# Designing a minibinder against a Microgenomates LysM protein

The surface covered by this minibinder has two parts: a patch of aromatic side chains bordered by polar loops, and a short strand whose backbone is available for pairing. Both belong to the target, a LysM domain-containing protein from the Microgenomates group.

Target sequence: MPKTYQVKTGDDLWQIAEDFYGSGYNWVSIAQENNLSNPNMIYPDQKLIIPRAAVIKPEAAEMTVFGPVIESGQYVVEKGDHLWGIAVRAYSDGYQWTTIAQANEIANPDVINPGDVLTLPRK

Starting binder, 69 residues: MYYVILTRTGDVYLVRVAKTSRAEVAAILGFSYDDVVIFIEVDEEEFLEAKRNRAEFFREYFRRLRRRR

Backbone model:
């Protein structure tokens, strides 16, 4: 059965979620059940429904404009890749595509194929 | 530009981009901007702190929102 909670002065949704679920990320579960569009939309004496919900333990993804960060020393080319984008993902600097091209003896940077294994030099 | 993003399903994205609009970032990440519930521009130090300890980053963020009420 869902519980109700009366908001107290000094509460915030993250702490309430940590108290009820063991995870502050479950504030989204409370917000959805109570139709809260903004995490700051709680006030003293407000009653919140605390729904049954699976505990949320998210994974984080570090992203660039061209997709996930690449931290490895090698990368398998995927459909749609280009050296500039790979360099942004690997080094935060698209101009480092020349470093990738040299290390992999790529004469034409426009010709990389899905499945190619690229060495990504790291310092 | 550094962003910390939390979605309706609780997914966290740590983003380094030049784009600043919520809709553009969501499009780049392949989800609708309606799924974004927190969208925060941060400096590099804050970004690294979020990377190191995401839960503490959000706990502090909510604490700051509480103080502004």
């Amino acid at each position: 059965m869902p519980k109700t909670y009366q908001v107290k002065t000094g509460d915030d949704l993250w702490q309430i979620a940590e108290d009820f679920y063991g995870s502050g990320y479950n504030w989204v579960s409370i917000a959805q059940e109570n139709n809260l569009s903004n995490p700051n939309m709680i006030y003293p004496d407000q009653k919140l429904i605390i729904p049954r919900a699976a505990v949320i333990k998210p994974e984080a993804a570090e992203m660039t404009v061209f997709g996930p960060v690449i931290e490895s020393g090698q990368y398998v080319v995927e459909k749609g890749d280009h050296l500039w984008g790979i360099a942004v993902r690997a080094y935060s600097d698209g101009y480092q595509w020349t470093t990738i091209a040299q290390a992999n003896e790529i004469a034409n940077p426009d010709v990389i194929n899905p499945g190619d294994v690229l060495t990504l030099p790291r310092k | 530009m550094y962003y910390v993003i939390l979605t309706r399903t609780g997914d966290v994205y740590l983003v380094r981009v030049a784009k600043t609009s919520r809709a553009e970032v969501a499009a780049i990440l392949g989800f609708s901007y309606d799924d974004v519930v927190i969208f925060i521009e941060v400096d590099e130090e804050e970004f690294l702190e979020a990377k190191r300890n995401r839960a503490e980053f959000f706990r502090e963020y909510f604490r700051r929102l509480r103080r502004r009420r």

Nothing here is measured in an assay; every structure and every effect on binding is a model's prediction.

At the start, the binder's second strand pairs with target Ala61 and Met63. Its third helix lies across target Trp14, Tyr25 and Trp27, and its C-terminal arginines reach the loops around target Asp12 and Asn40. Each trial modifies the best design so far, called the template, and is compared with it.

## Trial 1: Arg16 to Val, Phe47 to Asn, Arg69 to Leu

The predicted interface after these substitutions is about as stable as before. Binder Val16 gives up arginine's salt bridge to target Glu62 and hydrogen bond to Ser92, but keeps the backbone bond to Met63. Binder Asn47 loses the packing against target Glu62, while Leu69 touches target Asn40 without arginine's hydrogen bonds. The lost contacts appear dispensable, at least together. The template is unchanged.

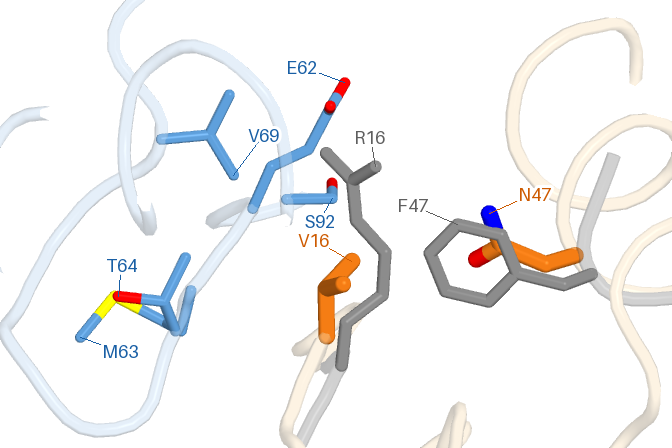
Arg16 to Val and Phe47 to Asn near target Glu62, Met63 and Ser92, with old side chains gray, new ones orange and target residues blue. The close-ups each come from a single predicted structure, whose polar contacts are dashed; the text counts only contacts that most of the models share.

## Trial 2: Leu14 to Ile, Arg16 to Gln, Arg69 to Leu

Scoring this variant suggests poorer predicted binding, and it is set aside. In the template, Leu14 and Arg16 supply backbone hydrogen bonds to the target strand; the variant cannot be placed reliably. Since Leu69 is tolerated in trial 1, suspicion falls on the two strand substitutions, though neither is isolated.

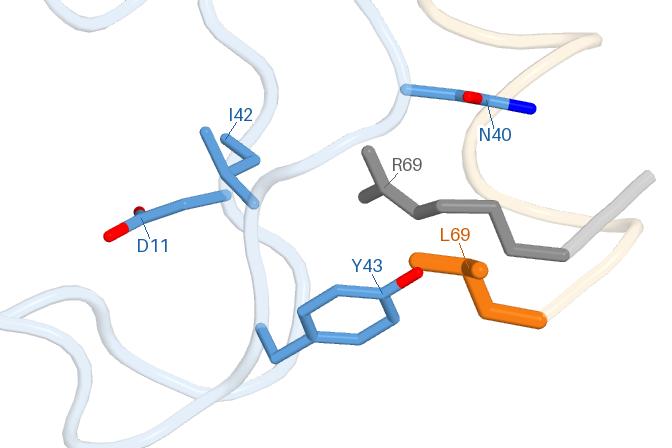
Arg69 to Leu beside target Asp11, Asn40, Ile42 and Tyr43.

## Trial 3: Arg16 to Trp

Modelled binding by the Trp16 variant trails that of the template, which stays. No dependable pose emerges. Losing the salt bridge to target Glu62 is an unlikely explanation by itself, because valine also loses it in trial 1. More plausibly, the bulky indole fits poorly beside the paired strands.

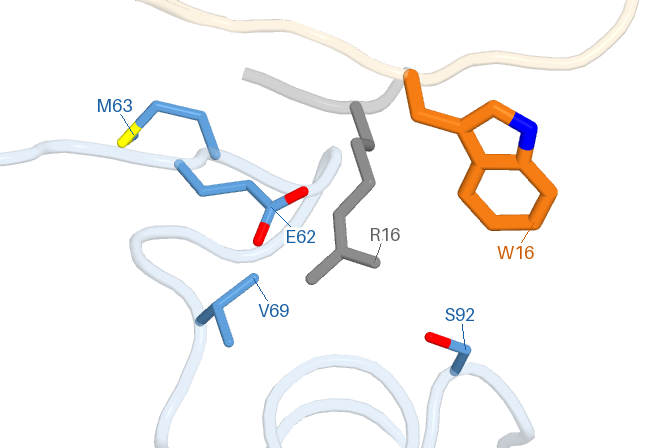
Arg16 to Trp near target Glu62, Met63, Val69 and Ser92.

## Trial 4: Phe62 to Lys

The interface after this substitution is predicted to be far less stable, so phenylalanine stays. Binder Phe62 sits on the third helix among target Asp12, Leu13, Trp14, Trp27 and Pro39. The lysine variant has no trustworthy pose, but a likely cost is stripping water from a charged group to put it in a largely nonpolar pocket.

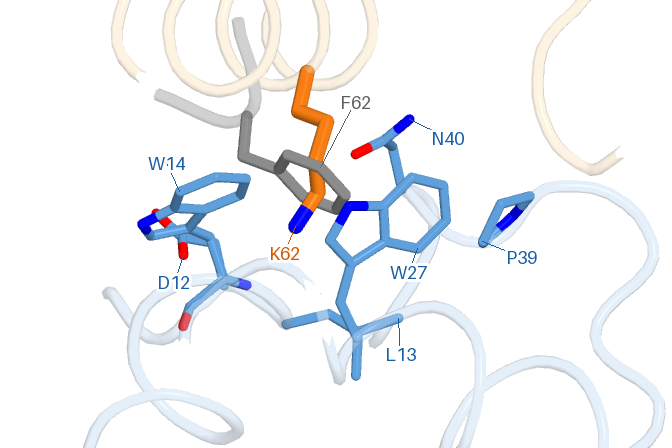
Phe62 to Lys among target Leu13, Trp14, Trp27 and Pro39.

## Trial 5: Arg8 to Met, Leu29 to Ile, Arg66 to Tyr

Computed scoring suggests essentially unchanged binding. Binder Met8 rests on target Trp27, where arginine only brushes Val28, and binder Ile29 preserves the contact with target Met63. Tyr66, on the binder's third helix, trades a salt bridge with target Asp12 for added packing on Pro39, Asn40 and Ile42 and a hydrogen bond to the Pro39 backbone. Gains and losses may cancel, and the template is retained.

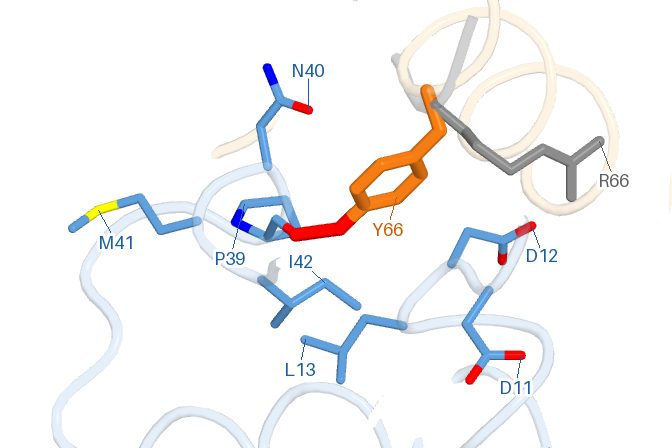
Arg66 to Tyr near target Asp12, Pro39, Asn40 and Ile42.

## Trial 6: Val12 to Leu, Phe58 to Val, Arg59 to Leu

Predicted binding by this variant falls far behind that of the template. Binder Val12 normally fits among target Tyr25, Pro58 and Ala60. Binder Phe58 covers target Trp14 and Tyr25, and its neighbor Arg59 pairs with target Glu18. Enlarging the valine while removing the ring could spoil the fit around Tyr25, but the pose is too uncertain to tell. None of the three is kept.

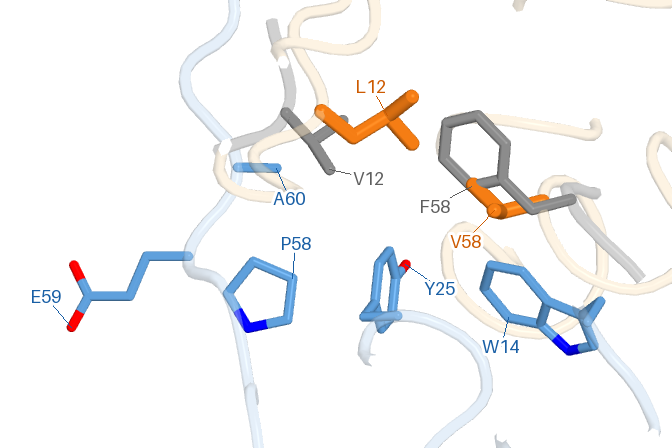
Val12 to Leu and Phe58 to Val, overlaid on the template's pose, near target Trp14, Tyr25 and Pro58.

## Trial 7: Leu6 to Phe, Leu14 to Ile, Arg59 to Phe

The modelled interface is much less stable after these changes, which are dropped. In the template, Leu6 on the first strand contacts target Tyr25 and Trp27, Leu14 pairs with the target strand, and Arg59 lies against target Trp14. Two new rings might crowd the aromatic patch, although without a reliable pose the cause remains open.

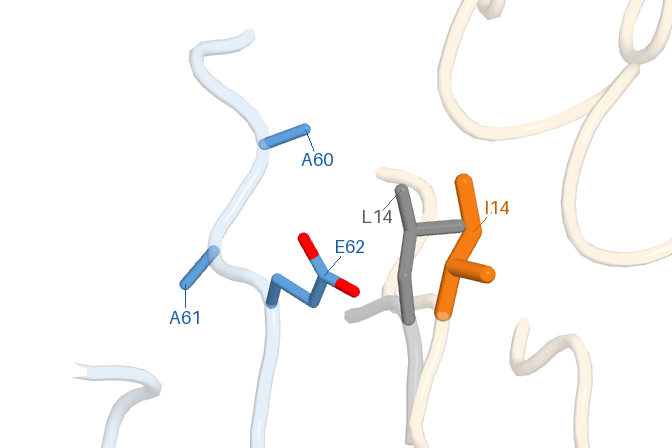
Leu14 to Ile, overlaid on the template's pose, beside target Ala60, Ala61 and Glu62.

## Trial 8: Arg54 to Ala

Scoring Arg54 to Ala predicts far better binding. On the binder's third helix, Arg54 hydrogen-bonds to the backbone of target Pro58 and leans on Ala60. Alanine gives up both and only grazes target Tyr25, but binder Ala55 now packs against that tyrosine. Binder Val15 also loses contact with target Met63.

Removing a long, charged side chain may let the helix settle more comfortably onto the aromatic patch. A residue can thus make attractive contacts and still be a poor choice. This variant becomes the template.

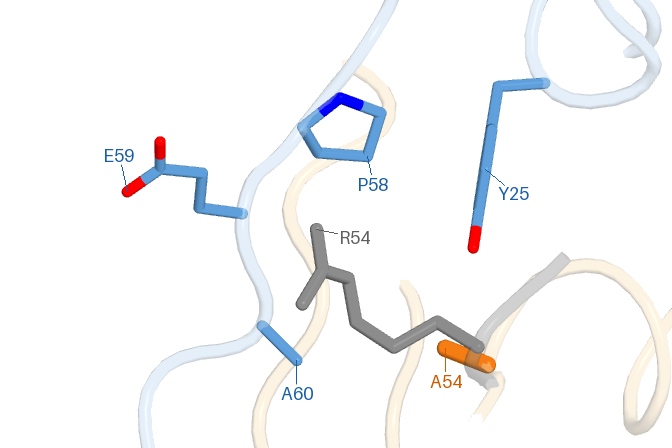
Arg54 to Ala near target Tyr25, Pro58 and Ala60.

## Trial 9: Ala54 to Asp, Arg59 to Ile, Arg63 to Lys

Binding by this variant is expected to trail that of the template, which is kept. Binder Asp54 gains a hydrogen bond to target Tyr25. Binder Ile59 still touches target Trp14 but cannot form the salt bridge to Glu18, and position 63 has little contact before or after. Either the missing bridge or the cost of partly burying aspartate could outweigh the new bond.

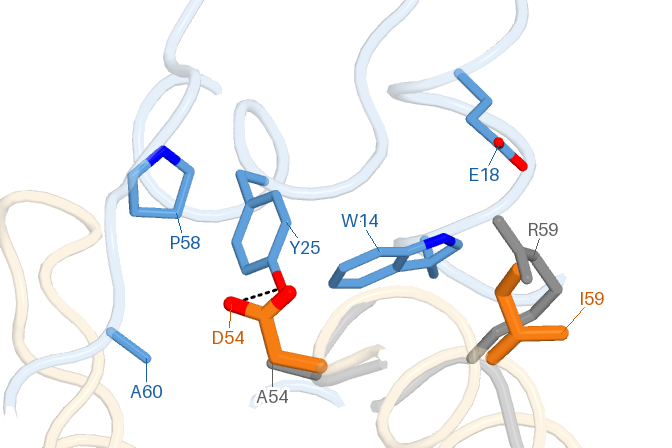
Arg59 to Ile and Ala54 to Asp near target Trp14, Glu18 and Tyr25.

## Trial 10: Arg16 to Phe, Ala55 to Gln, Arg66 to Val

The computed interface is far less stable with these substitutions, and none is adopted. There is no convincing pose, and each offers a possible cause. Binder Phe16 recalls the bulky ring of trial 3, Gln55 needs more room than alanine against target Tyr25, and Val66 cannot reproduce arginine's polar bonds to target Gly10 and Asp12.

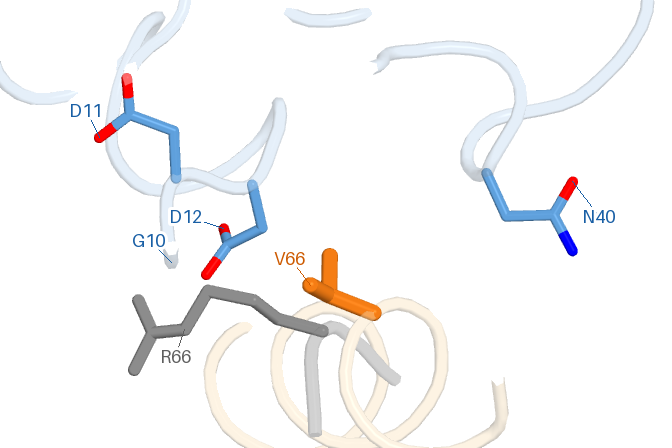
Arg66 to Val beside target Gly10, Asp11, Asp12 and Asn40.

## Trial 11: Val17 to Ala, Ala54 to Pro, Phe62 to Gly

Scoring points to much poorer predicted binding, leaving the template in place. With the pose unresolved, the reasoning rests on chemistry. Binder Gly62 would vacate the pocket between target Trp14 and Trp27, both glycine and proline can destabilize a helix, and binder Ala17 has less reach toward target Val65.

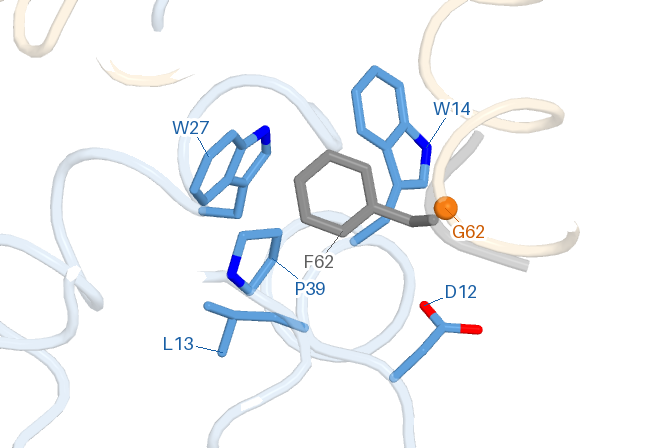
Phe62 to Gly among target Leu13, Trp14, Trp27 and Pro39.

## Trial 12: Leu29 to Val, Phe62 to Glu, Arg69 to Met

Modelled binding by this variant lags far behind that of the template, and it is discarded. It finds no well-defined placement. Binder Glu62 would bring a negative charge into the nonpolar pocket, close to target Asp12. The other substitutions shorten the side chain facing target Met63 and remove arginine's hydrogen-bonding group near target Asn40, so the loss may be shared.

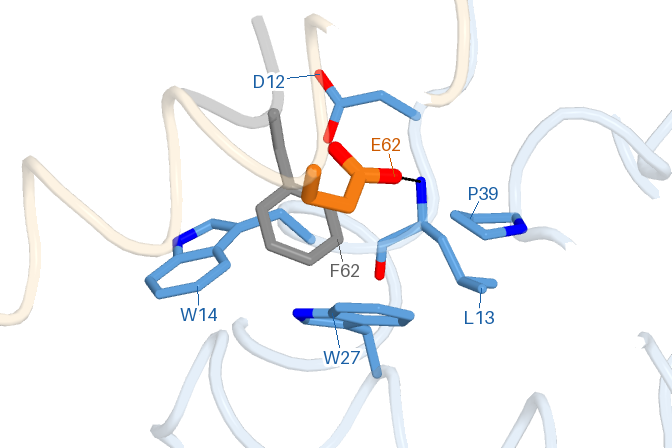
Phe62 to Glu near target Asp12, Trp14 and Trp27.

## Trial 13: Tyr13 to Gln, Arg59 to Tyr, Phe62 to Asn

The resulting interface is expected to be much less stable, and the template stands. No pose is reliable enough to inspect. Binder Asn62 is probably too small and polar for the pocket, but the variant also removes the ring lying over target Ala61 and Met63 and the charge that pairs with target Glu18.

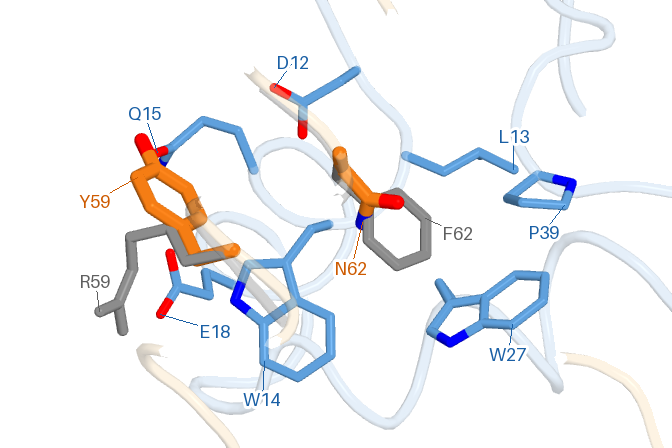
Phe62 to Asn and Arg59 to Tyr, overlaid on the template's pose, near target Trp14, Glu18 and Trp27.

## Trial 14: Leu14 to Phe, Ala55 to Glu, Phe62 to Trp

Scoring this combination predicts far poorer binding, so it is not kept. Binder Phe14 and Trp62 reach the same target residues as their predecessors. Binder Glu55 remains against target Tyr25 but loses its backbone hydrogen bond there. Elsewhere, binder Val12 parts from target Pro58, and binder Ile38 from target Trp27. The larger side chains may wedge the surfaces apart, though these modest changes do not fully explain so large a drop.

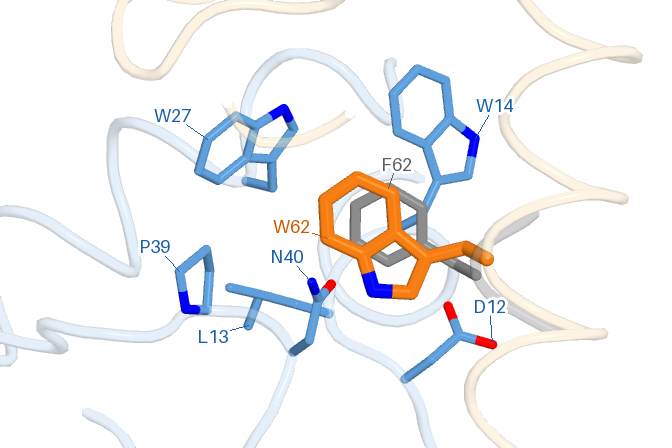
Phe62 to Trp among target Leu13, Trp14, Trp27 and Pro39.

## Trial 15: Ile28 to Phe, Phe47 to Tyr, Phe62 to Met

Predicted binding by this variant surpasses that of the template. Phe28, on the binder's first helix, reaches target Thr64 as well as Val65. Tyr47, on the second, turns a glancing contact with target Glu62 into a hydrogen bond, as its added hydroxyl allows. Binder Met62 leaves target Asp12 and Leu13 but holds Trp14, Trp27 and Pro39. Nearby, binder Arg66 exchanges its bonds to target Gly10 and Asp12 for bonds to the backbones of Asp11 and Ile42.

The pocket apparently accepts a flexible nonpolar chain in place of a ring, although no single substitution can be credited with the gain. All three enter the template.

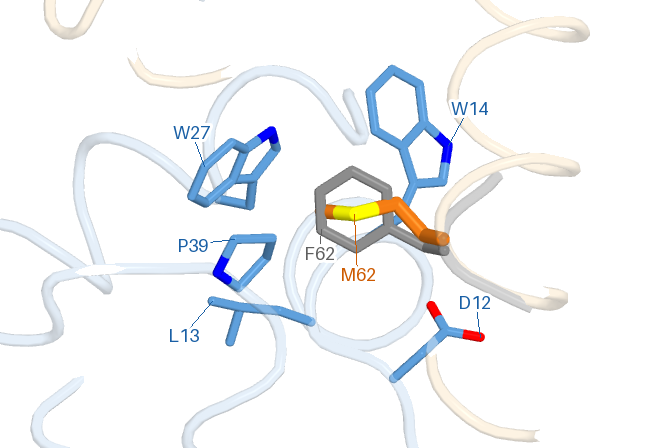
Phe62 to Met among target Trp14, Trp27 and Pro39.

## Trial 16: Leu6 to Phe

The interface after Leu6 to Phe is modelled as far less stable, and leucine stays. Binder Phe6 retains target Tyr25 and Trp27 and adds Val28, so the contacts alone do not explain the outcome. A rigid ring may strain a space suited to leucine, which could also contribute to the result of trial 7.

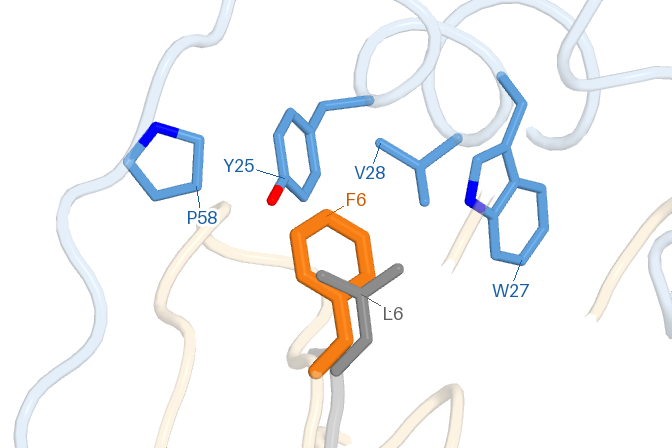
Leu6 to Phe beside target Tyr25, Trp27 and Val28.

## Trial 17: Arg8 to Trp, Ala18 to Phe, Val37 to Ala

Scoring these substitutions suggests better predicted binding. Where Arg8 in the binder's loop only skims target Val28, tryptophan spreads over Trp27, Val28, Ala31, Gln32 and Ser37. Ala37, on the binder's third strand, still meets target Trp27, and binder Phe18 makes no lasting contact. Binder Val17 loses target Val65, and binder Arg59 loses its salt bridge to target Glu18.

The broad indole covering more of the target is an appealing explanation, but it is not tested alone. All three substitutions are carried forward.

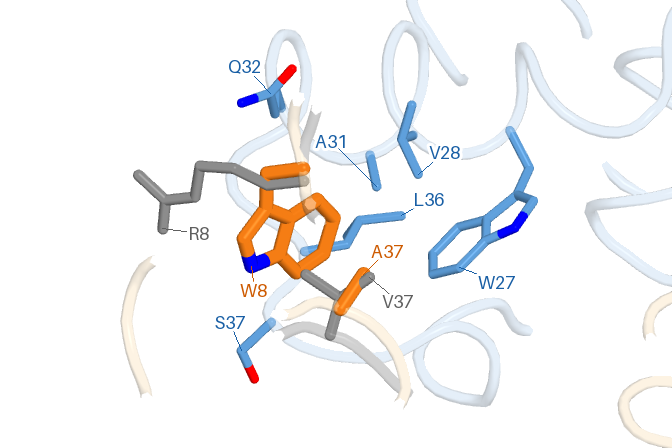
Arg8 to Trp and Val37 to Ala near target Trp27, Val28, Ala31, Gln32 and Ser37.

## Trial 18: Tyr13 to Asp

Computed binding by the Asp13 variant falls far short of the template's, so tyrosine remains. Binder Tyr13 lies against target Ala61 within the paired strands; the variant has no credible pose. Aspartate removes the ring, adds a charge and generally favors strands poorly, any of which could undermine the pairing.

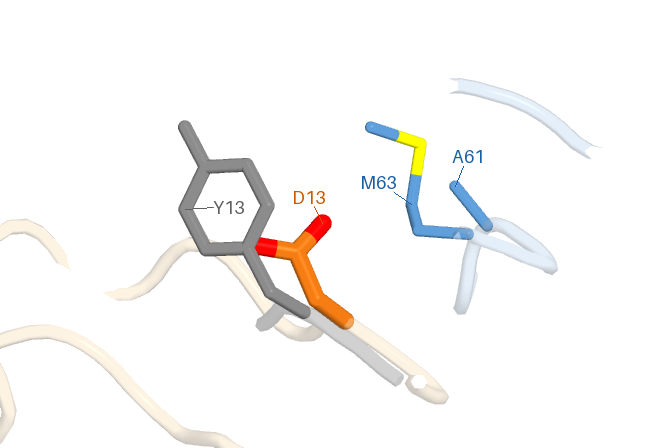
Tyr13 to Asp beside target Ala61 and Met63.

## Trial 19: Val12 to Ser

The predicted interface after Val12 to Ser is much less stable, and the substitution is rejected. Binder Val12 nestles among target Tyr25, Pro58 and Ala60 while its backbone bonds to Ala61. Serine holds none of these contacts. The binder shifts, and its Leu6 and Trp8 come away from target Trp27. This small nonpolar side chain probably helps position the whole sheet.

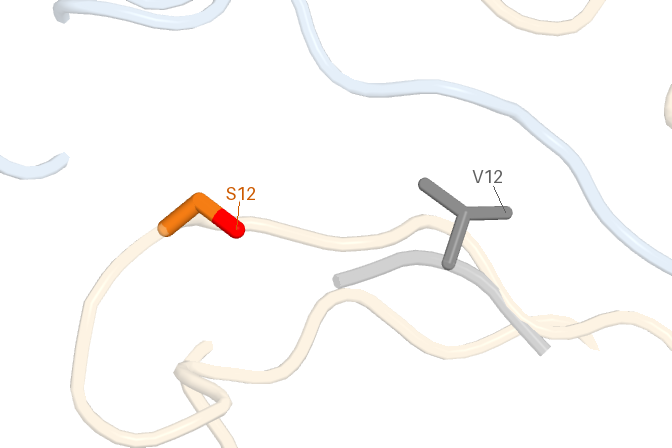
Val12 to Ser, with the old binder laid onto the new pose and no target residue near enough to draw.

## What this target wants from a binder

The best design overall comes from trial 17, and its predicted binding is far better than that of the start. It carries Arg8 to Trp, Ala18 to Phe, Ile28 to Phe, Val37 to Ala, Phe47 to Tyr, Arg54 to Ala and Phe62 to Met, and its interface is modelled with confidence.

Final sequence: MYYVILTWTGDVYLVRVFKTSRAEVAAFLGFSYDDVAIFIEVDEEEYLEAKRNAAEFFREYMRRLRRRR

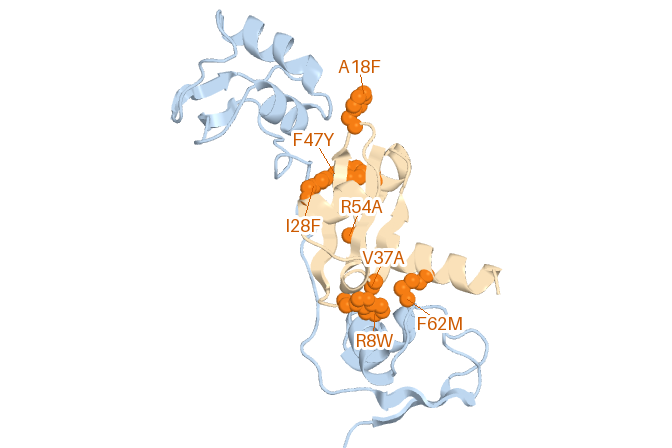
The final complex, with the target pale blue, the binder pale orange and side chains that differ from the start as orange spheres.

Along the target strand, the predictions favor backbone pairing from binder positions 12, 14 and 16 to target Ala61 and Met63, supported by a compact nonpolar Val12 and an aromatic Tyr13. Around this pairing, binder Phe28 and Leu29 cover target Met63 through Val65, while binder Tyr47 and Lys51 offer polar partners to target Glu62.

On the aromatic patch, they favor nonpolar binder side chains of fitting size: leucine at 6 and methionine or phenylalanine at 62, with Ala55 and Phe58 covering target Trp14 and Tyr25. Alanine at 54 is the one gain traced to a single substitution. Trp8 extends the covered surface, though its support, like that for Phe28 and Tyr47, comes from a combined trial.

The predictions disfavor serine at binder position 12, aspartate at 13, phenylalanine at 6 and tryptophan at 16. They also disfavor lysine at 62 and, on evidence from combined substitutions, glutamate, asparagine, glycine or tryptophan there. Several of the starting salt bridges are absent from the best design, which suggests that well-fitted packing and intact strand pairing matter more on this surface than pairing every charge.